Q: The target is a DHFR domain-containing protein from an unclassified Flavobacterium.

Target sequence: MKVVLIANLSANGKVLLADNPSTQEAPQEALGYFVEQANLNGNLILGRKTYEVMQQFPGGLKAFFPNVEIVLMSHSKISVEGFTVVNNPEEAINYLSEKGFKEIIVGGGVQVYNEFLDRELVTDVYFNFVPMIIGNGGIIGNSDELNTKFKIADNKLLTKNIAQIHLVKI

Starting minibinder: MKVLEIFKFARELGEIFKNEDGVELVDEVVKDRGVSDDWTAEELEKAIEDLRERVRERQGEEGIRINKLLFTMLKNMLEQFKQ

A: All structures and binding effects here are computed predictions, not experimental measurements.

Q: The first candidate has the binder mutations E12→Y in helix 1 and L69→E in helix 4. How does it fare?

A: It is expected to reduce affinity sharply. In the starting design, E12 rests on target P58, while L69 nestles among target Q28, L31, G32, V35 and F64. The variant cannot be placed reliably. Burying a charge in that largely nonpolar patch is a plausible cause, though the tyrosine may contribute.

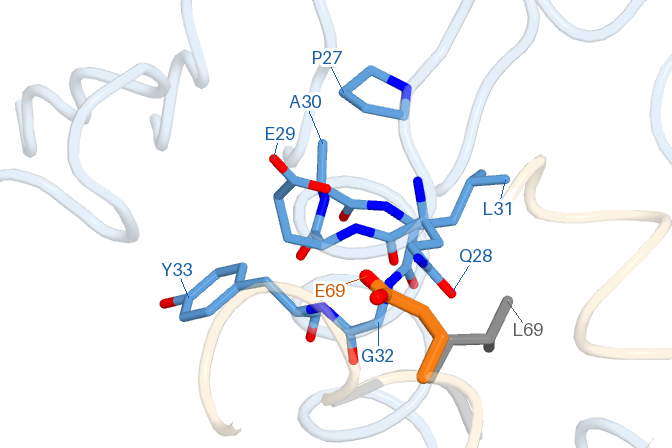
L69→E overlaid on the earlier pose near target Q28, L31 and G32, with the old side chain gray, the new one orange and target residues blue. The close-ups each come from a single predicted structure, whose polar contacts are dashed; only those that persist from model to model count as bonds in the text.

Q: What about K18→V in a loop, with R65→M, N67→Q and M73→I in helix 4?

A: The set is predicted to be very damaging, leaving no dependable binding mode. Binder K18, R65 and N67 only graze the target, but M73 lies against its A63 and F64. A shorter, branched isoleucine may fit there poorly, although its effect is not isolated.

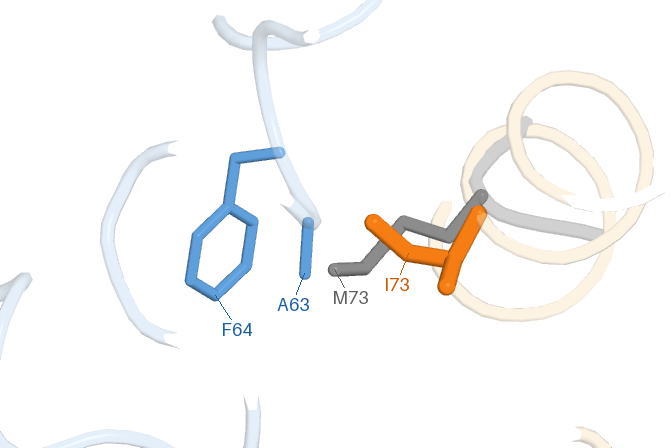
M73→I beside target A63 and F64.

Q: And E62→D, I66→K, L69→H and N76→I, all in helix 4?

A: Expected affinity falls steeply. Originally, E62 hydrogen-bonds to the backbone of target K160, I66 meets target Q28, and N76 meets target P66. No trustworthy pose shows what replaces these contacts. A polar histidine may suit L69's greasy site badly, but any of the mutations could be responsible.

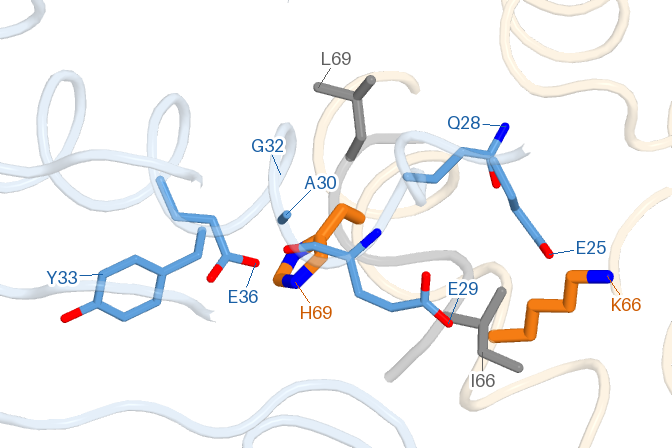
L69→H and I66→K near target Q28, E29 and G32.

Q: What comes of F17→P, K18→L, R65→Q and T72→V?

A: Together they are expected to reduce affinity. F17, in helix 1, spreads its ring across target Q24, P27, Q28, L31 and F57, whereas proline just brushes Q24. Neighboring binder I16 also leaves target P21, F57 and P58. New contacts form, including L18 with target P27 and V72 with target V35 and E36, but apparently do not compensate.

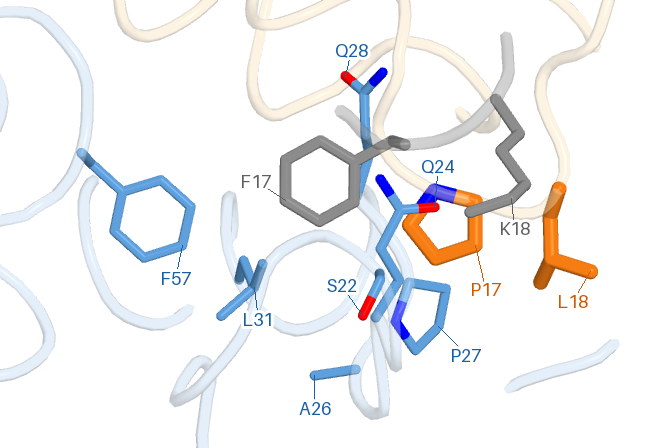
F17→P and K18→L near target Q24, P27, L31 and F57.

Q: What does F17→I do alone?

A: It is predicted to be severely damaging, and the complex becomes uncertain. Isoleucine is still hydrophobic, so the site probably needs phenylalanine's broad, flat ring. The contacts do not explain why the proline candidate suffers less.

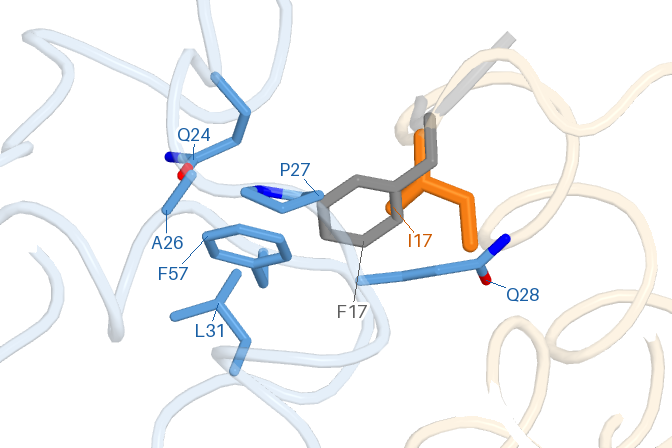
F17→I overlaid on the earlier pose among target Q24, P27, Q28, L31 and F57.

Q: How about E12→P with N67→A?

A: A large reduction in affinity is expected, with no credible pose. Binder N67 hardly reaches target Q28, while E12 sits against target P58. Proline lacks a backbone amide hydrogen and could distort helix 1, though the pairing leaves that unproven.

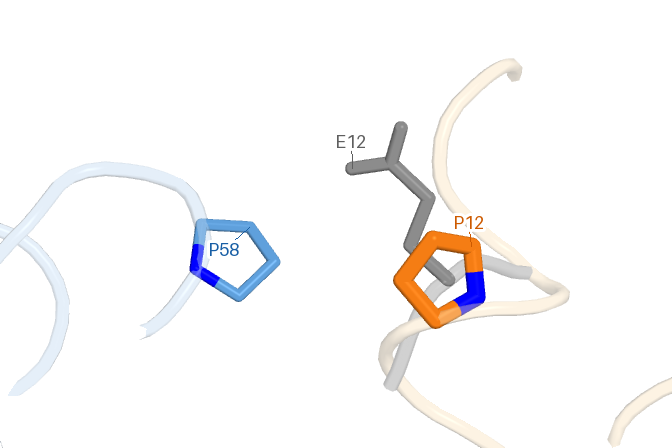
E12→P overlaid on the earlier pose beside target P58.

Q: What happens with E62→L, I66→V, T72→I and N76→R?

A: This combination is predicted to be highly damaging and yields no reliable arrangement. Leucine cannot make E62's side-chain hydrogen bond to the backbone of target K160, and arginine brings bulk and charge beside target P66. Either could matter, as could the other mutations. The starting design remains the incumbent.

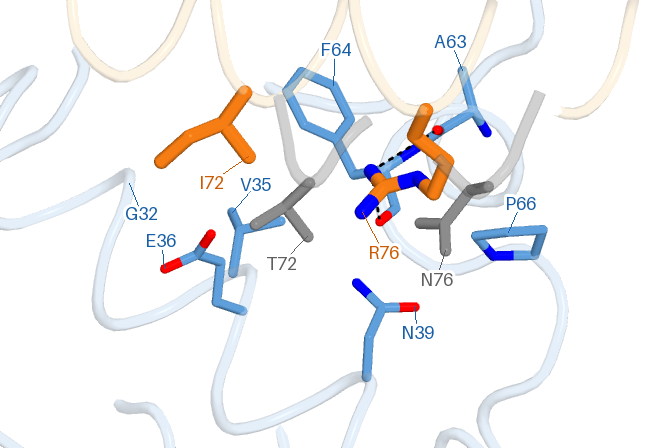
N76→R and T72→I near target V35, E36, N39 and P66.

Q: And N76→L by itself?

A: It is expected to enhance affinity, and this candidate becomes the incumbent. Asparagine touches target P66, whereas leucine settles against target N39. Binder F9 gains target F64 and binder K68 gains target E29, although I66 loses its packing against target Q28. Leucine favors helices and is similar in size to asparagine, so it probably extends the nonpolar face of helix 4 without crowding.

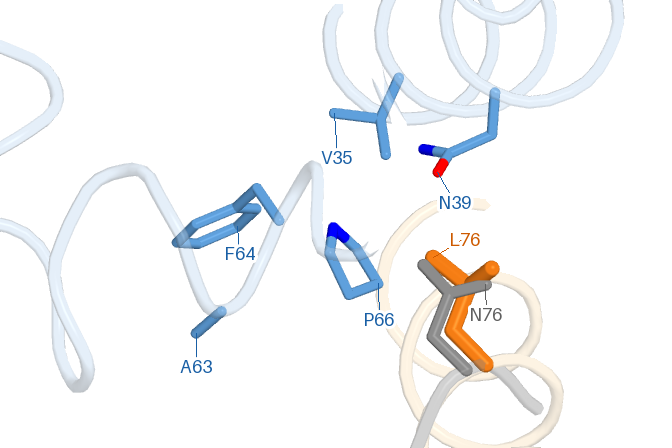
N76→L among target V35, N39, F64 and P66.

Q: What follows from I16→V in helix 1 and Q80→V in helix 4?

A: The pair is expected to reduce affinity greatly. Yet V16 still meets target P21, F57 and P58, and V80 still meets target P66. Elsewhere, binder F17 loses target P27, and binder K68 loses its packing against target E36. Shorter side chains may loosen the fit, but these shifts hardly explain so large a drop.

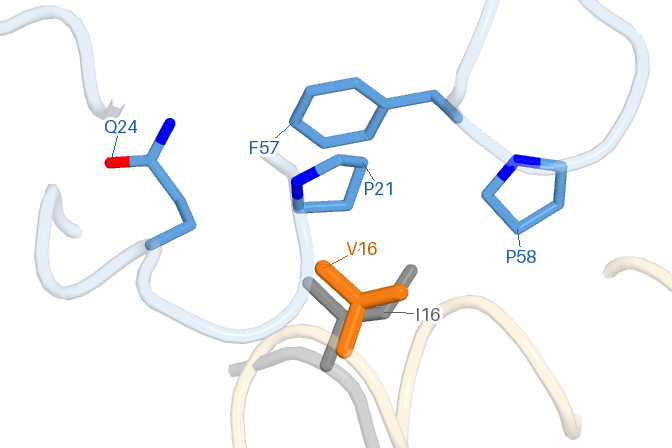
I16→V beside target P21, F57 and P58.

Q: How do F9→L in helix 1 and I66→S in helix 4 compare with the incumbent?

A: They are predicted to be advantageous, and both are carried forward. Position 9 keeps target P58 and trades F64 for G59, while binder L13 gains P58. S66 only skims target Q28, whose backbone hydrogen bond with position 66 gives way to bonds with binder L69 and L70. Smaller side chains may let the helices reseat, though neither mutation can be credited alone. The gain comes despite E62 losing its hydrogen bond to target K160.

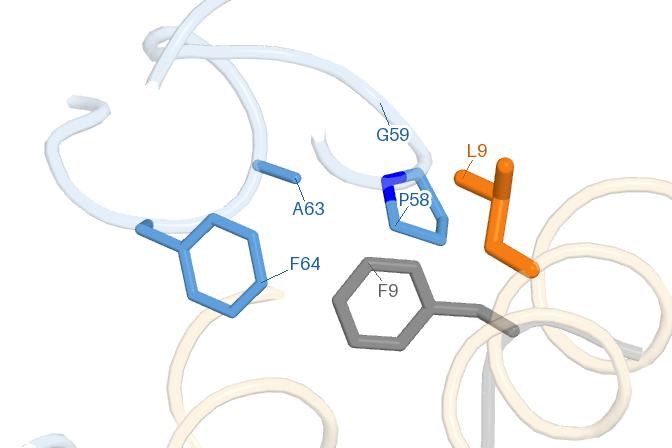
F9→L near target P58, G59, A63 and F64.

Q: What about L69→Q alone?

A: The prediction is strongly damaging, with no convincing placement on the target. Glutamine puts a polar amide where leucine meets target L31, V35 and F64. This suggests that the site needs a nonpolar side chain, consistent with the earlier candidates carrying glutamate or histidine there.

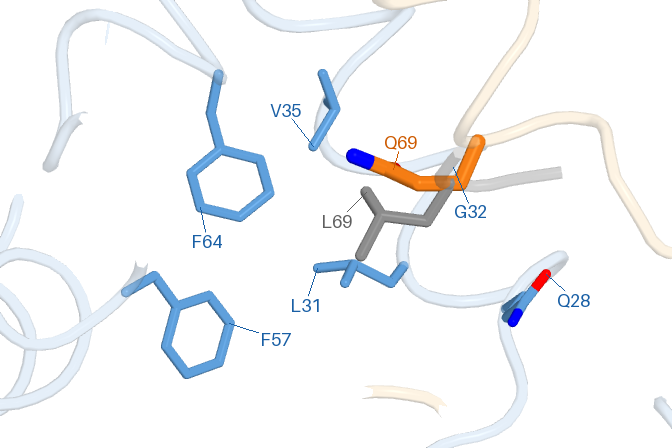
L69→Q among target Q28, L31, G32, V35 and F64.

Q: What results from L9→Y, with G22→V and V26→I in helix 2 and K46→E in helix 3?

A: Enhanced affinity is expected, making this the incumbent. Tyrosine keeps leucine's contacts with target P58 and G59, and aromatic rings often sit well against proline. Binder M1 gains target A63, L13 gains target F64, and N67 hydrogen-bonds to target Q28. The other mutated positions have no lasting target contact but might steady the binder's fold, so the benefit belongs to the set.

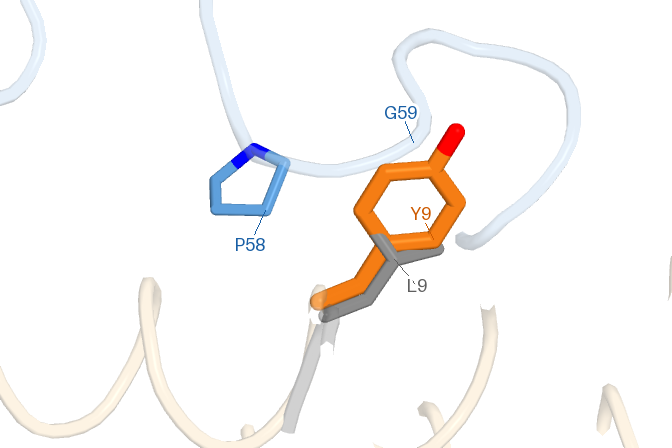
L9→Y beside target P58 and G59.

Q: And Q80→E?

A: It is predicted to be tolerated, with essentially no change, so the incumbent keeps Q80. Glutamate preserves the contact with target P66 and adds a hydrogen bond to target N67. At this edge of the interface, water may compete for that bond and leave little net gain.

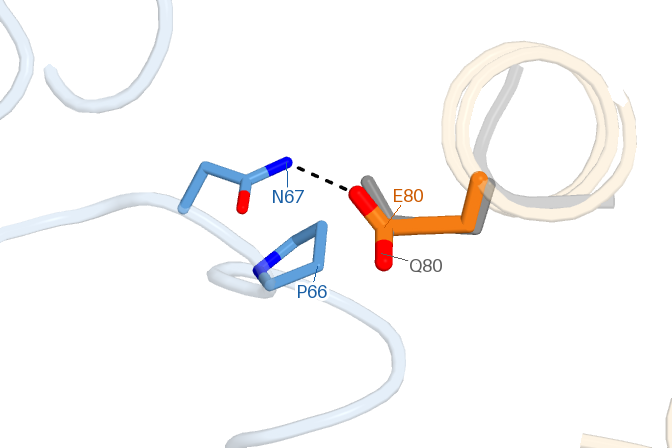
Q80→E beside target P66 and N67.

Q: What is the effect of L13→Y in helix 1 with L76→I?

A: They are expected to reduce affinity. Y13 retains target F57 and P58 but loses F64. In the incumbent, L76 spans target N39, F64 and P66, while isoleucine keeps only P66. Binder M1 and M77 also leave target A63. A new hydrogen bond from binder T72 to target E36 seemingly cannot offset the poorer packing around F64.

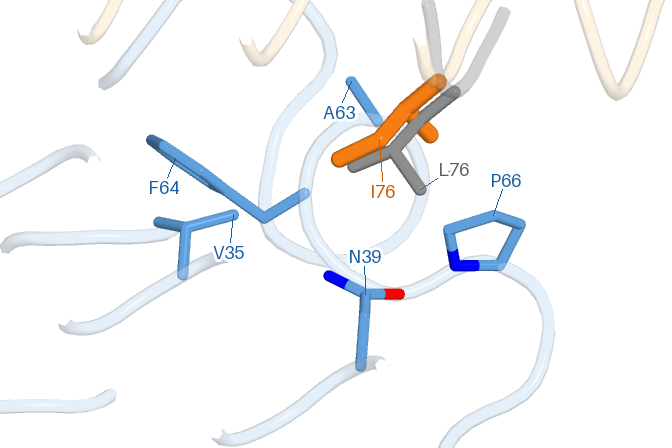
L76→I near target N39, F64 and P66.

Q: What about Y9→Q with R65→Y?

A: These are predicted to be damaging, and neither is kept. Q9 holds target P58 but loses G59. Y65 leans on target E29, which arginine scarcely reaches, but gives up the positive charge near that acid. Binder M1 also loses target A63, and L69 loses target V35. Either substitution could underlie the decline.

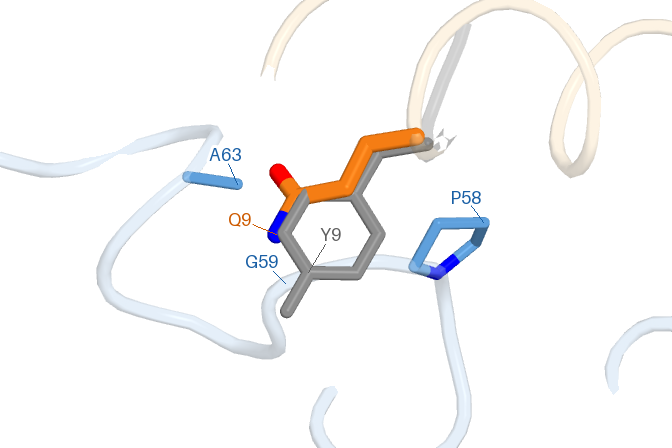
Y9→Q near target P58, G59 and A63.

Q: Which design is best overall?

A: It is the one carrying F9→Y, G22→V, V26→I, K46→E, I66→S and N76→L relative to the start. Its predicted binding is far better, and its interface is modelled with confidence.

Final sequence: MKVLEIFKYARELGEIFKNEDVVELIDEVVKDRGVSDDWTAEELEEAIEDLRERVRERQGEEGIRSNKLLFTMLKLMLEQFKQ

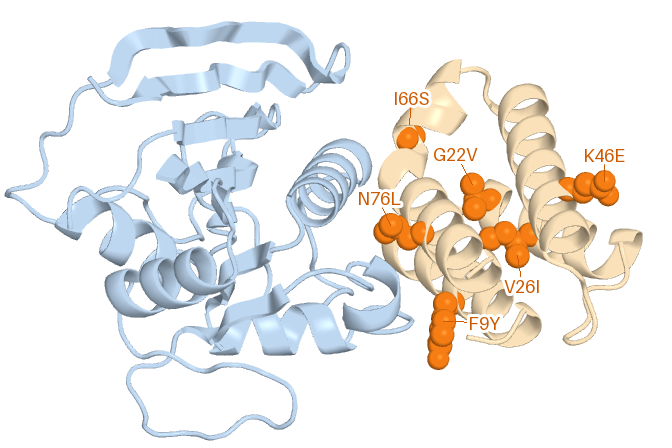
The final complex, with the target pale blue, the binder pale orange and side chains that differ from the start as orange spheres.

Q: What does this target want from a binder?

A: The predictions favor well-fitted nonpolar side chains on helices 1 and 4. The clearest evidence, from single mutations, supports phenylalanine at binder position 17 against target Q24, Q28, L31 and F57; leucine at 69 against target L31, V35 and F64; and leucine at 76 against target N39, F64 and P66.

Less directly, they favor leucine or tyrosine at 9, L13 and I16 around target P58, and M73 against target A63 and F64. Alongside these, the best design has a small serine at 66, hydrogen bonds from N67 and the L69 and L70 backbone to target Q28, and a salt bridge from K68 to target E36. Position 80 accepts glutamine or glutamate.

The predictions argue against polar or charged residues at 69 and against losing the ring at 17. Proline in helix 1, valine at 16 and isoleucine at 73 or 76 also call for caution, although each appears only alongside other mutations.